User: The target is small ubiquitin-related modifier (SUMO).

Target sequence: MADAPNDGQLQIKVKAQDGSEMFFKVKPSTKMGKVFAAYASKKSVEQRSVKFLFDGNRIKEDDTPESLGLENDDEVDAMLEMVGGHFFDV

Starting nanobody, numbered sequentially along the chain: EVKLVESGGGLVQPGGSLRLSCAASGSIDPFDDMGWYRQTPGKQRDLVADITIGGSTKYGDSVKGRFTISRDNTKNTVYLQMNSLKPEDTAVYYCYGIEDHIIWYWGQGTQVTVSS

Here is the predicted structure of the unmutated complex.
């Protein structure tokens, strides 16, 4: 996956634990909460049941690609949240 | 599951023409954007053409005047008419579609080879 178009957008890959991938078109200023909401909606899960990691660090809803240092084609991991010692299930 | 399937690639002589098609399955709504990128080995993908749901188009500088993008929203299909092909147009052409302004889908790519 090569560079984003000249419109200042970049592509972010979100990889789930099962190996499935989703791709998102974002600007460096896009709040990551928008990505999380779109991911959760498409996967039919509660957003709070999923945590998102970049380089092993949890991403917050107000983070942006710019604040995280994300570049085009960078990978974000999506993982289920543990609640009370069990997987949080929708 | 949404899938994009390209067709129409192949080998053609310089000055020739090809028409690429890309059909989306698994989506009942038209994409916000559909289009094409191309990639040659060792290089970044370049935008070839983009077309919005409303029909507005954008082209890469190297293909303006030679390539025409169009779409059929009822079939969720995008087309790329490539005329006056040059050896430098040789690449793998990837179809894409954008759902909900943020979710990006890619096809597996189709090879276009322009050889004298």
């Amino acid at each position: 996956m090569a560079d984003a178009p000249n419109d200042g957008q970049l592509q972010i890959k979100v990889k789930a634990q099962d190996g499935s991938e989703m791709f998102f078109k974002v600007k460096p200023s896009t709040k990551m909460g928008k990505v999380f909401a779109a991911y959760a909606s498409k996967k039919s899960v509660e957003q709070r049941s999923v945590k998102f990691l970049f380089d092993g660090n949890r991403i917050k809803e107000d983070d942006t690609p710019e604040s995280l240092g994300l570049e085009n084609d960078d990978e974000v991991d999506a993982m289920l949240e543990m609640v009370g010692g069990h997987f949080f299930d929708v | 599951e949404v899938k994009l399937v390209e067709s129409g690639g192949g080998l053609v002589q310089p000055g020739g023409s090809l028409r690429l098609s890309c059909a989306a399955s698994g989506s009942i709504d038209p994409f916000d954007d559909m289009g094409w990128y191309r990639q040659t080995p060792g290089k970044q993908r370049d935008l070839v053409a983009d077309i919005t749901i409303g029909g507005s188009t954008k082209y890469g500088d190297s293909v303006k005047g030679r390539f025409t993008i169009s779409r059929d929203n009822t079939k969720n299909t995008v087309y790329l008419q490539m005329n006056s092909l040059k050896p430098e147009d040789t690449a793998v052409y990837y179809c894409y579609g954008i759902e909900d302004h943020i979710i990006w889908y890619w096809g597996q790519g189709t090879q276009v080879t322009v050889s004298s």

All structures and outcomes here come from computation rather than experiment.

What does I102L+Y105V do to the nanobody?

Model: It is predicted to diminish binding. In the starting design, our baseline, CDR3 residue Ile102 packs against the target's Phe24, Val26, Lys34 and Val35 and forms a backbone hydrogen bond with Lys25. The binder's Tyr105 hydrogen-bonds to target Lys42, which valine's side chain cannot do. The variant has no reliable pose, so the cause is uncertain.

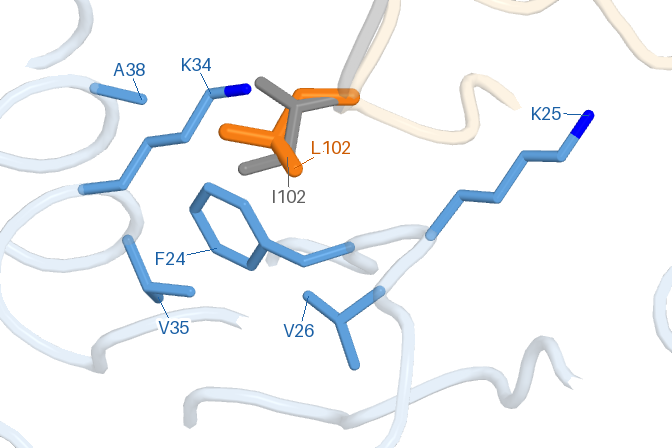
I102L near target Phe24, Val26 and Lys34, with the old side chain gray, the new one orange and target residues blue. The close-ups each come from a single predicted structure, whose polar contacts are dashed; the text follows the consensus of the predictions, so the two can differ.

User: And I103T+Y105F?

Model: The modelled interaction gets much weaker. The binder's Ile103 lies against target Met22 and Phe24 on a strand and Ala38 on a helix. Threonine brings polarity to this greasy patch, while phenylalanine lacks the hydroxyl of Tyr105. Either could matter, but the new contacts are unresolved.

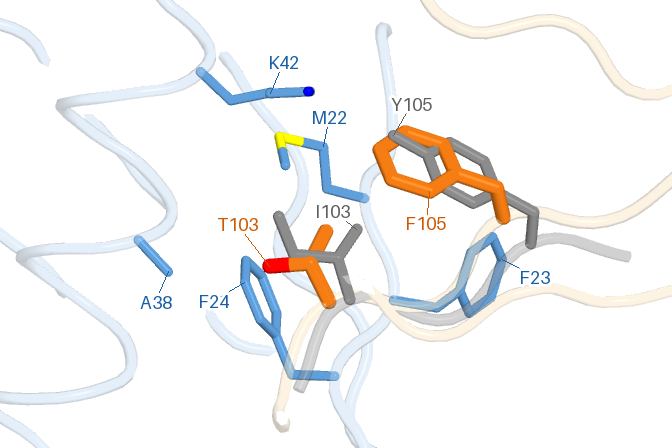
I103T+Y105F with target Met22, Phe24, Ala38 and Lys42.

User: What about W104F+Y105S?

Model: Predicted affinity is lower. The binder's Trp104 rests on target Phe23 and Lys25 and bonds to the backbone of Phe23. No dependable pose emerges, though serine may be too short to reach target Lys42 as tyrosine does.

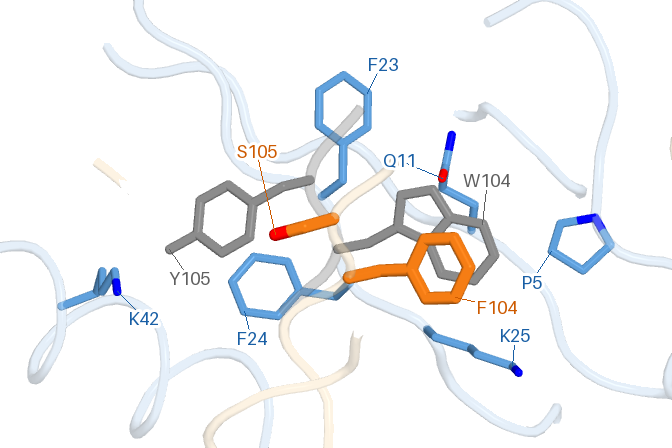
W104F+Y105S with target Phe23, Lys25 and Lys42.

User: How does I102F+I103Q fare?

Model: It is computed to be highly unfavorable. Both binder isoleucines touch target Phe24, and a rigid ring or polar amide may fit there poorly. Without a trustworthy pose, that remains an inference.

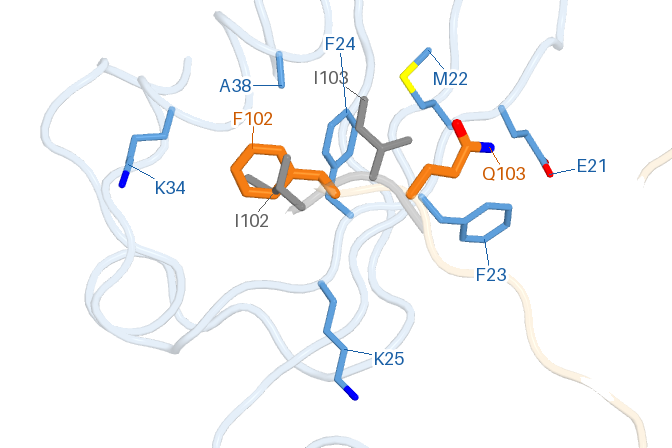
I102F+I103Q with target Met22, Phe24 and Lys34.

User: What happens with E99W+I102L?

Model: Predicted binding drops sharply. Glu99 in CDR3 forms a salt bridge with target Lys42, which uncharged tryptophan cannot keep. That is a plausible cause, although the variant's placement is uncertain.

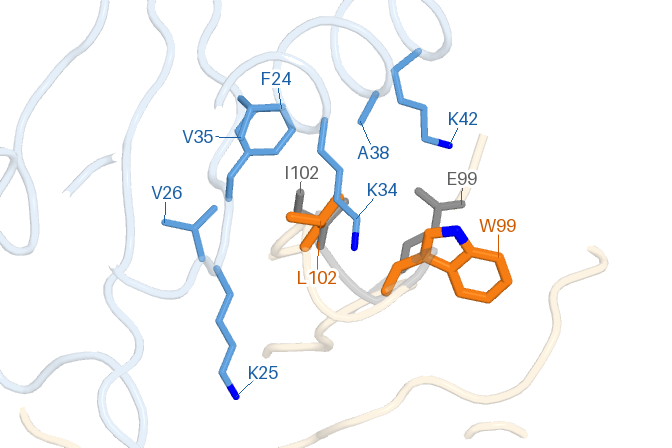
E99W+I102L with target Phe24, Lys34 and Lys42.

User: And I98M+I103R?

Model: This pair is predicted to be strongly deleterious. Ile98 in CDR3 packs against target Lys25, and Ile103 covers a nonpolar patch. The new contacts are unclear, but arginine would bring positive charge to a lysine-rich face.

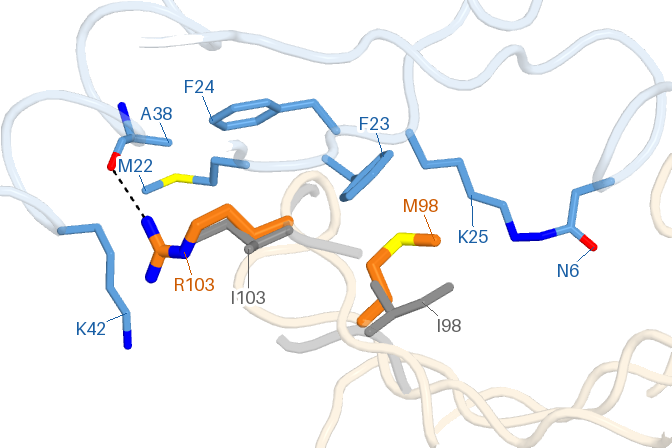
I98M+I103R with target Phe24, Lys25 and Lys42.

User: What does K58L+I98F do?

Model: The modelled interaction gets weaker. Lys58 in CDR2 only grazes target Asp7, and leucine removes any charge attraction there. Phenylalanine may be bulky for the spot beside target Lys25, but no firm pose tests either idea.

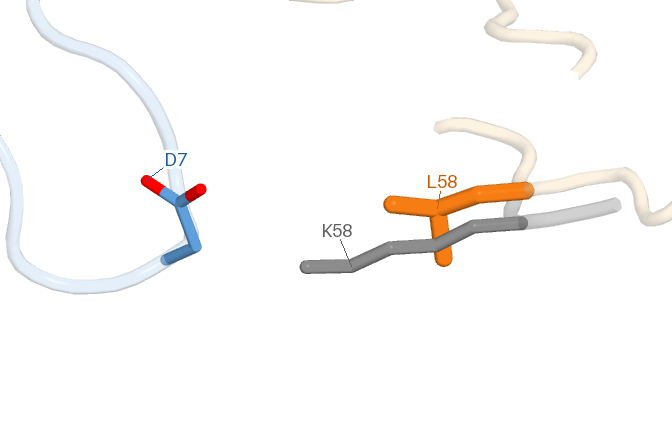
K58L beside target Asp7.

User: How about I98W+I102W?

Model: Predicted affinity is far lower, and the binder has no convincing placement. Large indole rings may crowd the places where its isoleucines meet target Lys25 and Phe24.

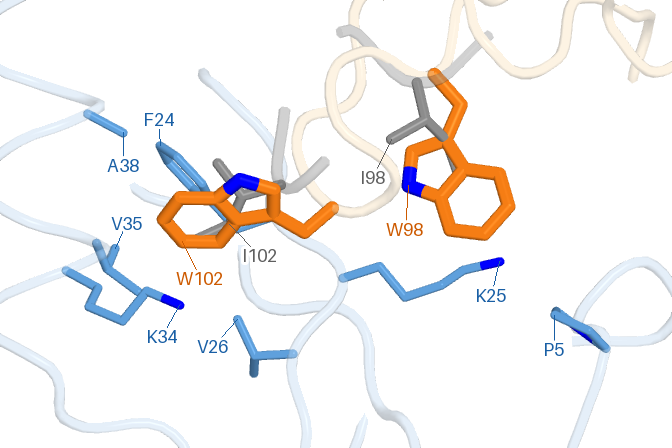
I98W+I102W with target Phe24, Lys25 and Lys34.

User: And I98Q+H101N?

Model: These replacements are computed to be very unfavorable. The binder's Ile98 packs on target Lys25, which His101 in CDR3 just brushes. Neutral amides offer that lysine little nonpolar surface and no opposite charge, though the model cannot settle their contacts.

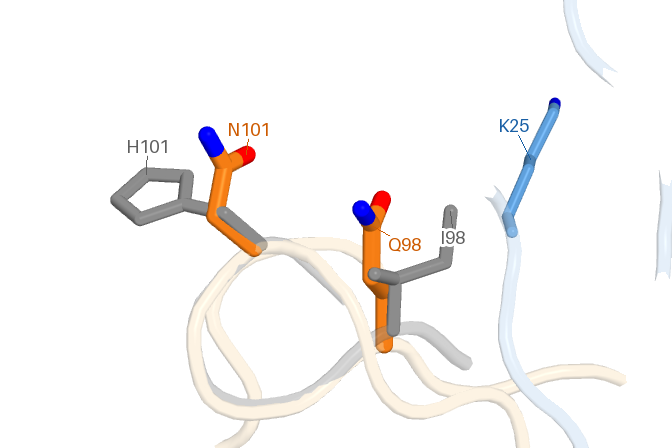
I98Q+H101N beside target Lys25.

User: What comes of I102L+I103P?

Model: It is predicted to diminish binding greatly. Binder residue 103 sits between residues whose backbones pair with target Lys25 and Phe23. Proline could distort that strand-like stretch, although no reliable pose shows this.

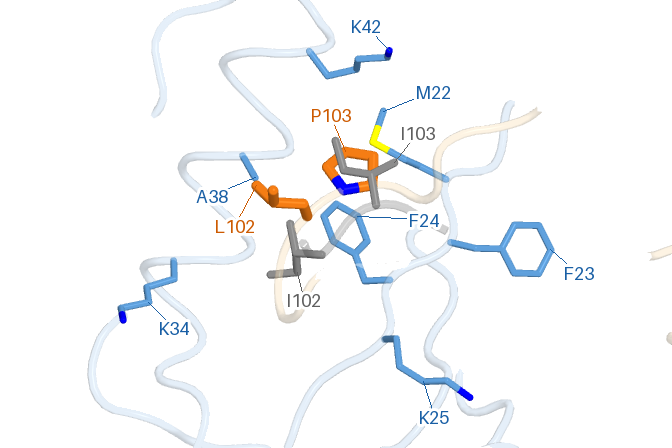
I102L+I103P with target Phe23, Phe24 and Lys25.

User: What about I102E+Y105L?

Model: The modelled interaction becomes far weaker, leaving the pose in doubt. Glutamate puts a charge where the binder's Ile102 meets target Phe24 and Val35, which may be costly. Leucine also gives up the hydrogen bond to target Lys42.

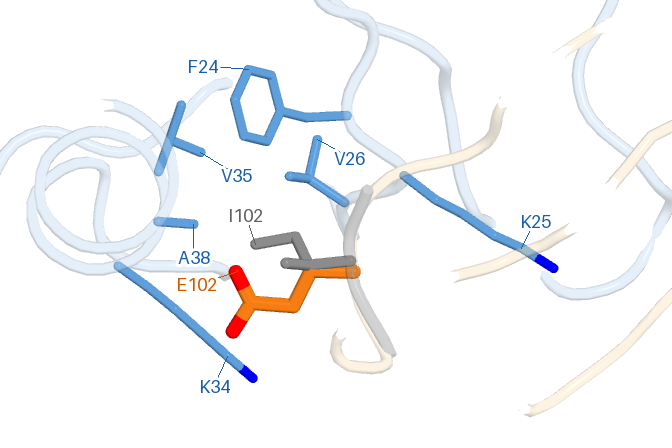
I102E laid onto the baseline's pose, near target Phe24, Lys34 and Val35.

User: And K58L+Y105K?

Model: The predicted effect is strongly deleterious. The binder loses the lysine that skims target Asp7 and gains one where Tyr105 bonds to target Lys42. Repulsion there is plausible, but the new contacts are undetermined.

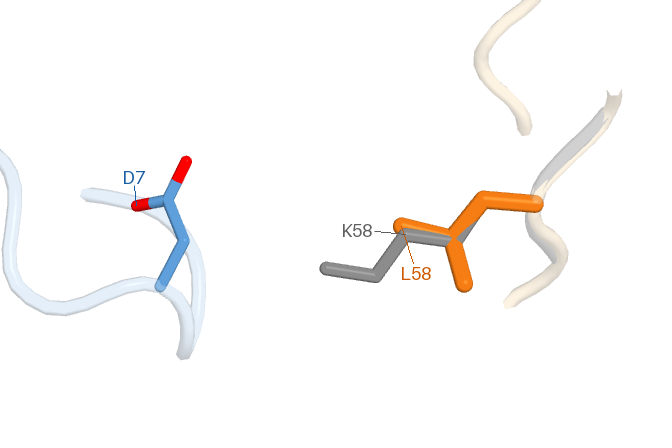
K58L laid onto the baseline's pose, beside target Asp7.

User: How does E99R+I103V do?

Model: Predicted affinity falls steeply. Arginine reverses the binder charge that pairs with target Lys42, and valine offers target Met22 and Phe24 less surface than isoleucine. With no credible pose, neither can be singled out.

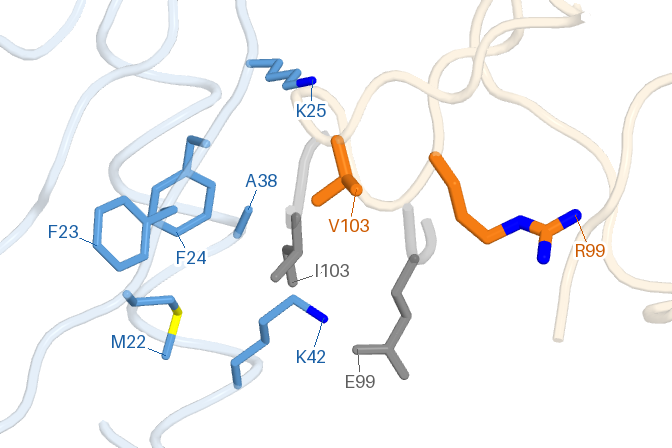
E99R+I103V with target Met22, Phe24 and Lys42.

User: What does H101D+W104I do?

Model: It is predicted to boost binding greatly, and this design becomes the baseline. Where the binder's His101 hardly reaches target Lys25, Asp101 forms a salt bridge with it. Ile104 keeps tryptophan's backbone bond to target Phe23 and its packing on Phe23 and Lys25, and adds contact with Gln11 and Phe24. Charge pairing and a branched side chain suited to strands may both help, but their shares cannot be separated.

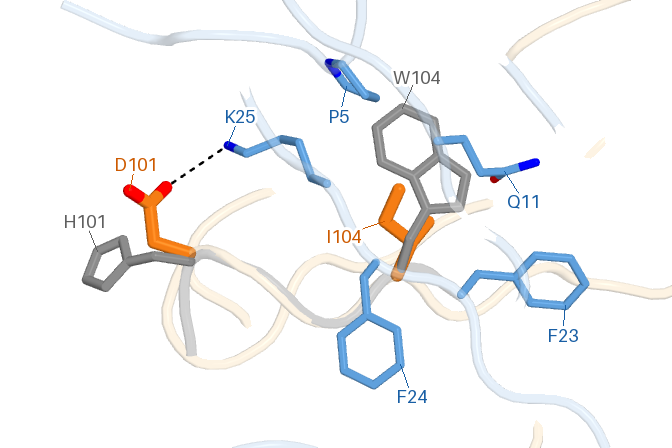
H101D+W104I with target Gln11, Phe23, Phe24 and Lys25.

User: What about I102E+I103M on that baseline?

Model: The pair is computed to be highly unfavorable and yields no secure pose. In the baseline, binder Ile102 packs on target Phe24, Lys34 and Val35, and Ile103 on Met22, Phe24, Ala38 and Lys42. Glutamate again seems ill-suited to this patch, though flexible methionine could also contribute.

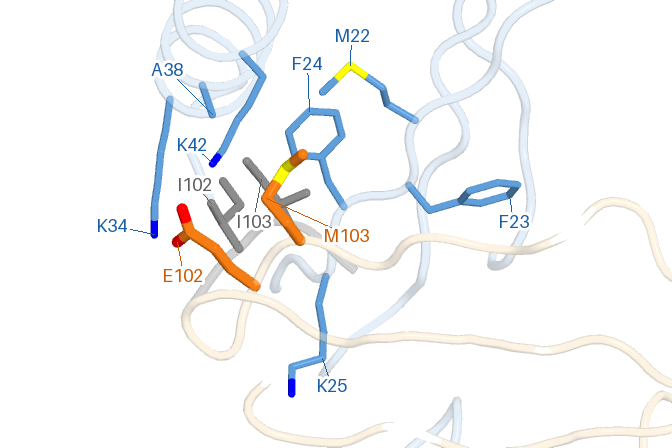
I102E+I103M with target Met22, Phe24, Lys34 and Ala38.

User: And I98L+I102L?

Model: Predicted affinity is higher, so both replacements join the baseline. The binder's Ile98 only grazes target Pro5 and Lys25, whereas Leu98 packs against Lys25, perhaps fitting its hydrocarbon stem better. Leu102 loses contact with target Val35 but retains Phe24, Lys34 and the backbone bond to Lys25. Leucine is therefore tolerated at 102 here, so its earlier losses may reflect the accompanying replacements or the older baseline.

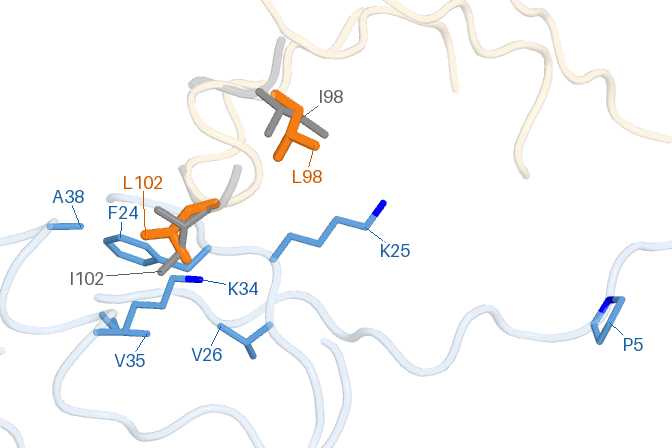
I98L+I102L with target Phe24, Lys25, Lys34 and Val35.

User: What happens with I104M+Y105K?

Model: The modelled interaction gets much weaker. The binder's Met104 keeps the same partners as isoleucine, but Lys105 makes no stable contact where Tyr105 lightly touches target Lys42. The pose shifts, and framework Trp106 loses its hydrogen bond to target Gln11. Charge repulsion or methionine's flexibility could be responsible.

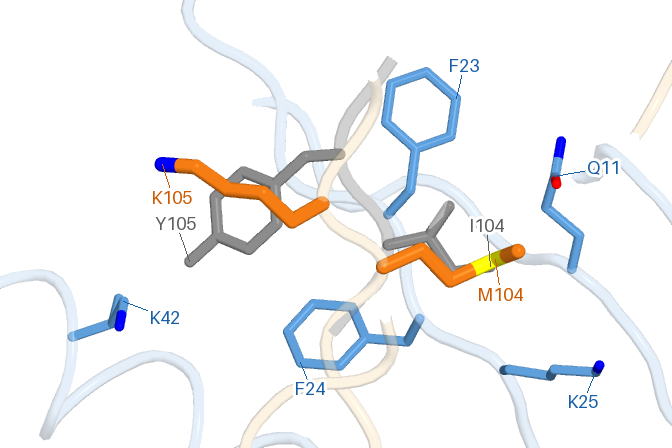
I104M+Y105K with target Gln11, Phe23, Lys25 and Lys42.

User: Which design is best overall?

Model: It is the one carrying I98L+H101D+I102L+W104I, with a confidently modelled interface and far higher predicted affinity than the start.

Its sequence: EVKLVESGGGLVQPGGSLRLSCAASGSIDPFDDMGWYRQTPGKQRDLVADITIGGSTKYGDSVKGRFTISRDNTKNTVYLQMNSLKPEDTAVYYCYGLEDDLIIYWGQGTQVTVSS

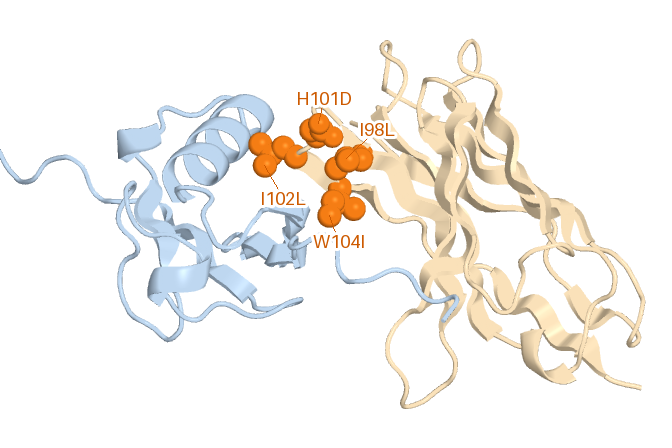
The whole final complex, with the target pale blue, the binder pale orange and the changed side chains as orange spheres.

User: What does this target want from a binder?

Model: The predictions favor a CDR3 running along the target's strand, with backbone bonds from binder residues 102 and 104 to target Lys25 and Phe23. Medium-sized aliphatic side chains suit this stretch: Leu102 against target Phe24 and Lys34, Ile103 against Met22, Phe24 and Lys42, and Ile104 across Gln11 and Phe23 through Lys25.

Around that core, they favor binder Leu98 on target Lys25, Glu99 paired with target Lys42, and Trp106 bonding to target Gln11 and packing on Phe23. The binder's Asp101 is also retained, although its salt bridge is not evident in the final model.

Designs fare worse in the predictions with aromatic rings at binder positions 98 or 102, a charge at 102, polar residues or proline at 103, positive charge near target Lys42, or any tested replacement of Tyr105. All replacements come in pairs, so these warnings about individual positions remain inferences.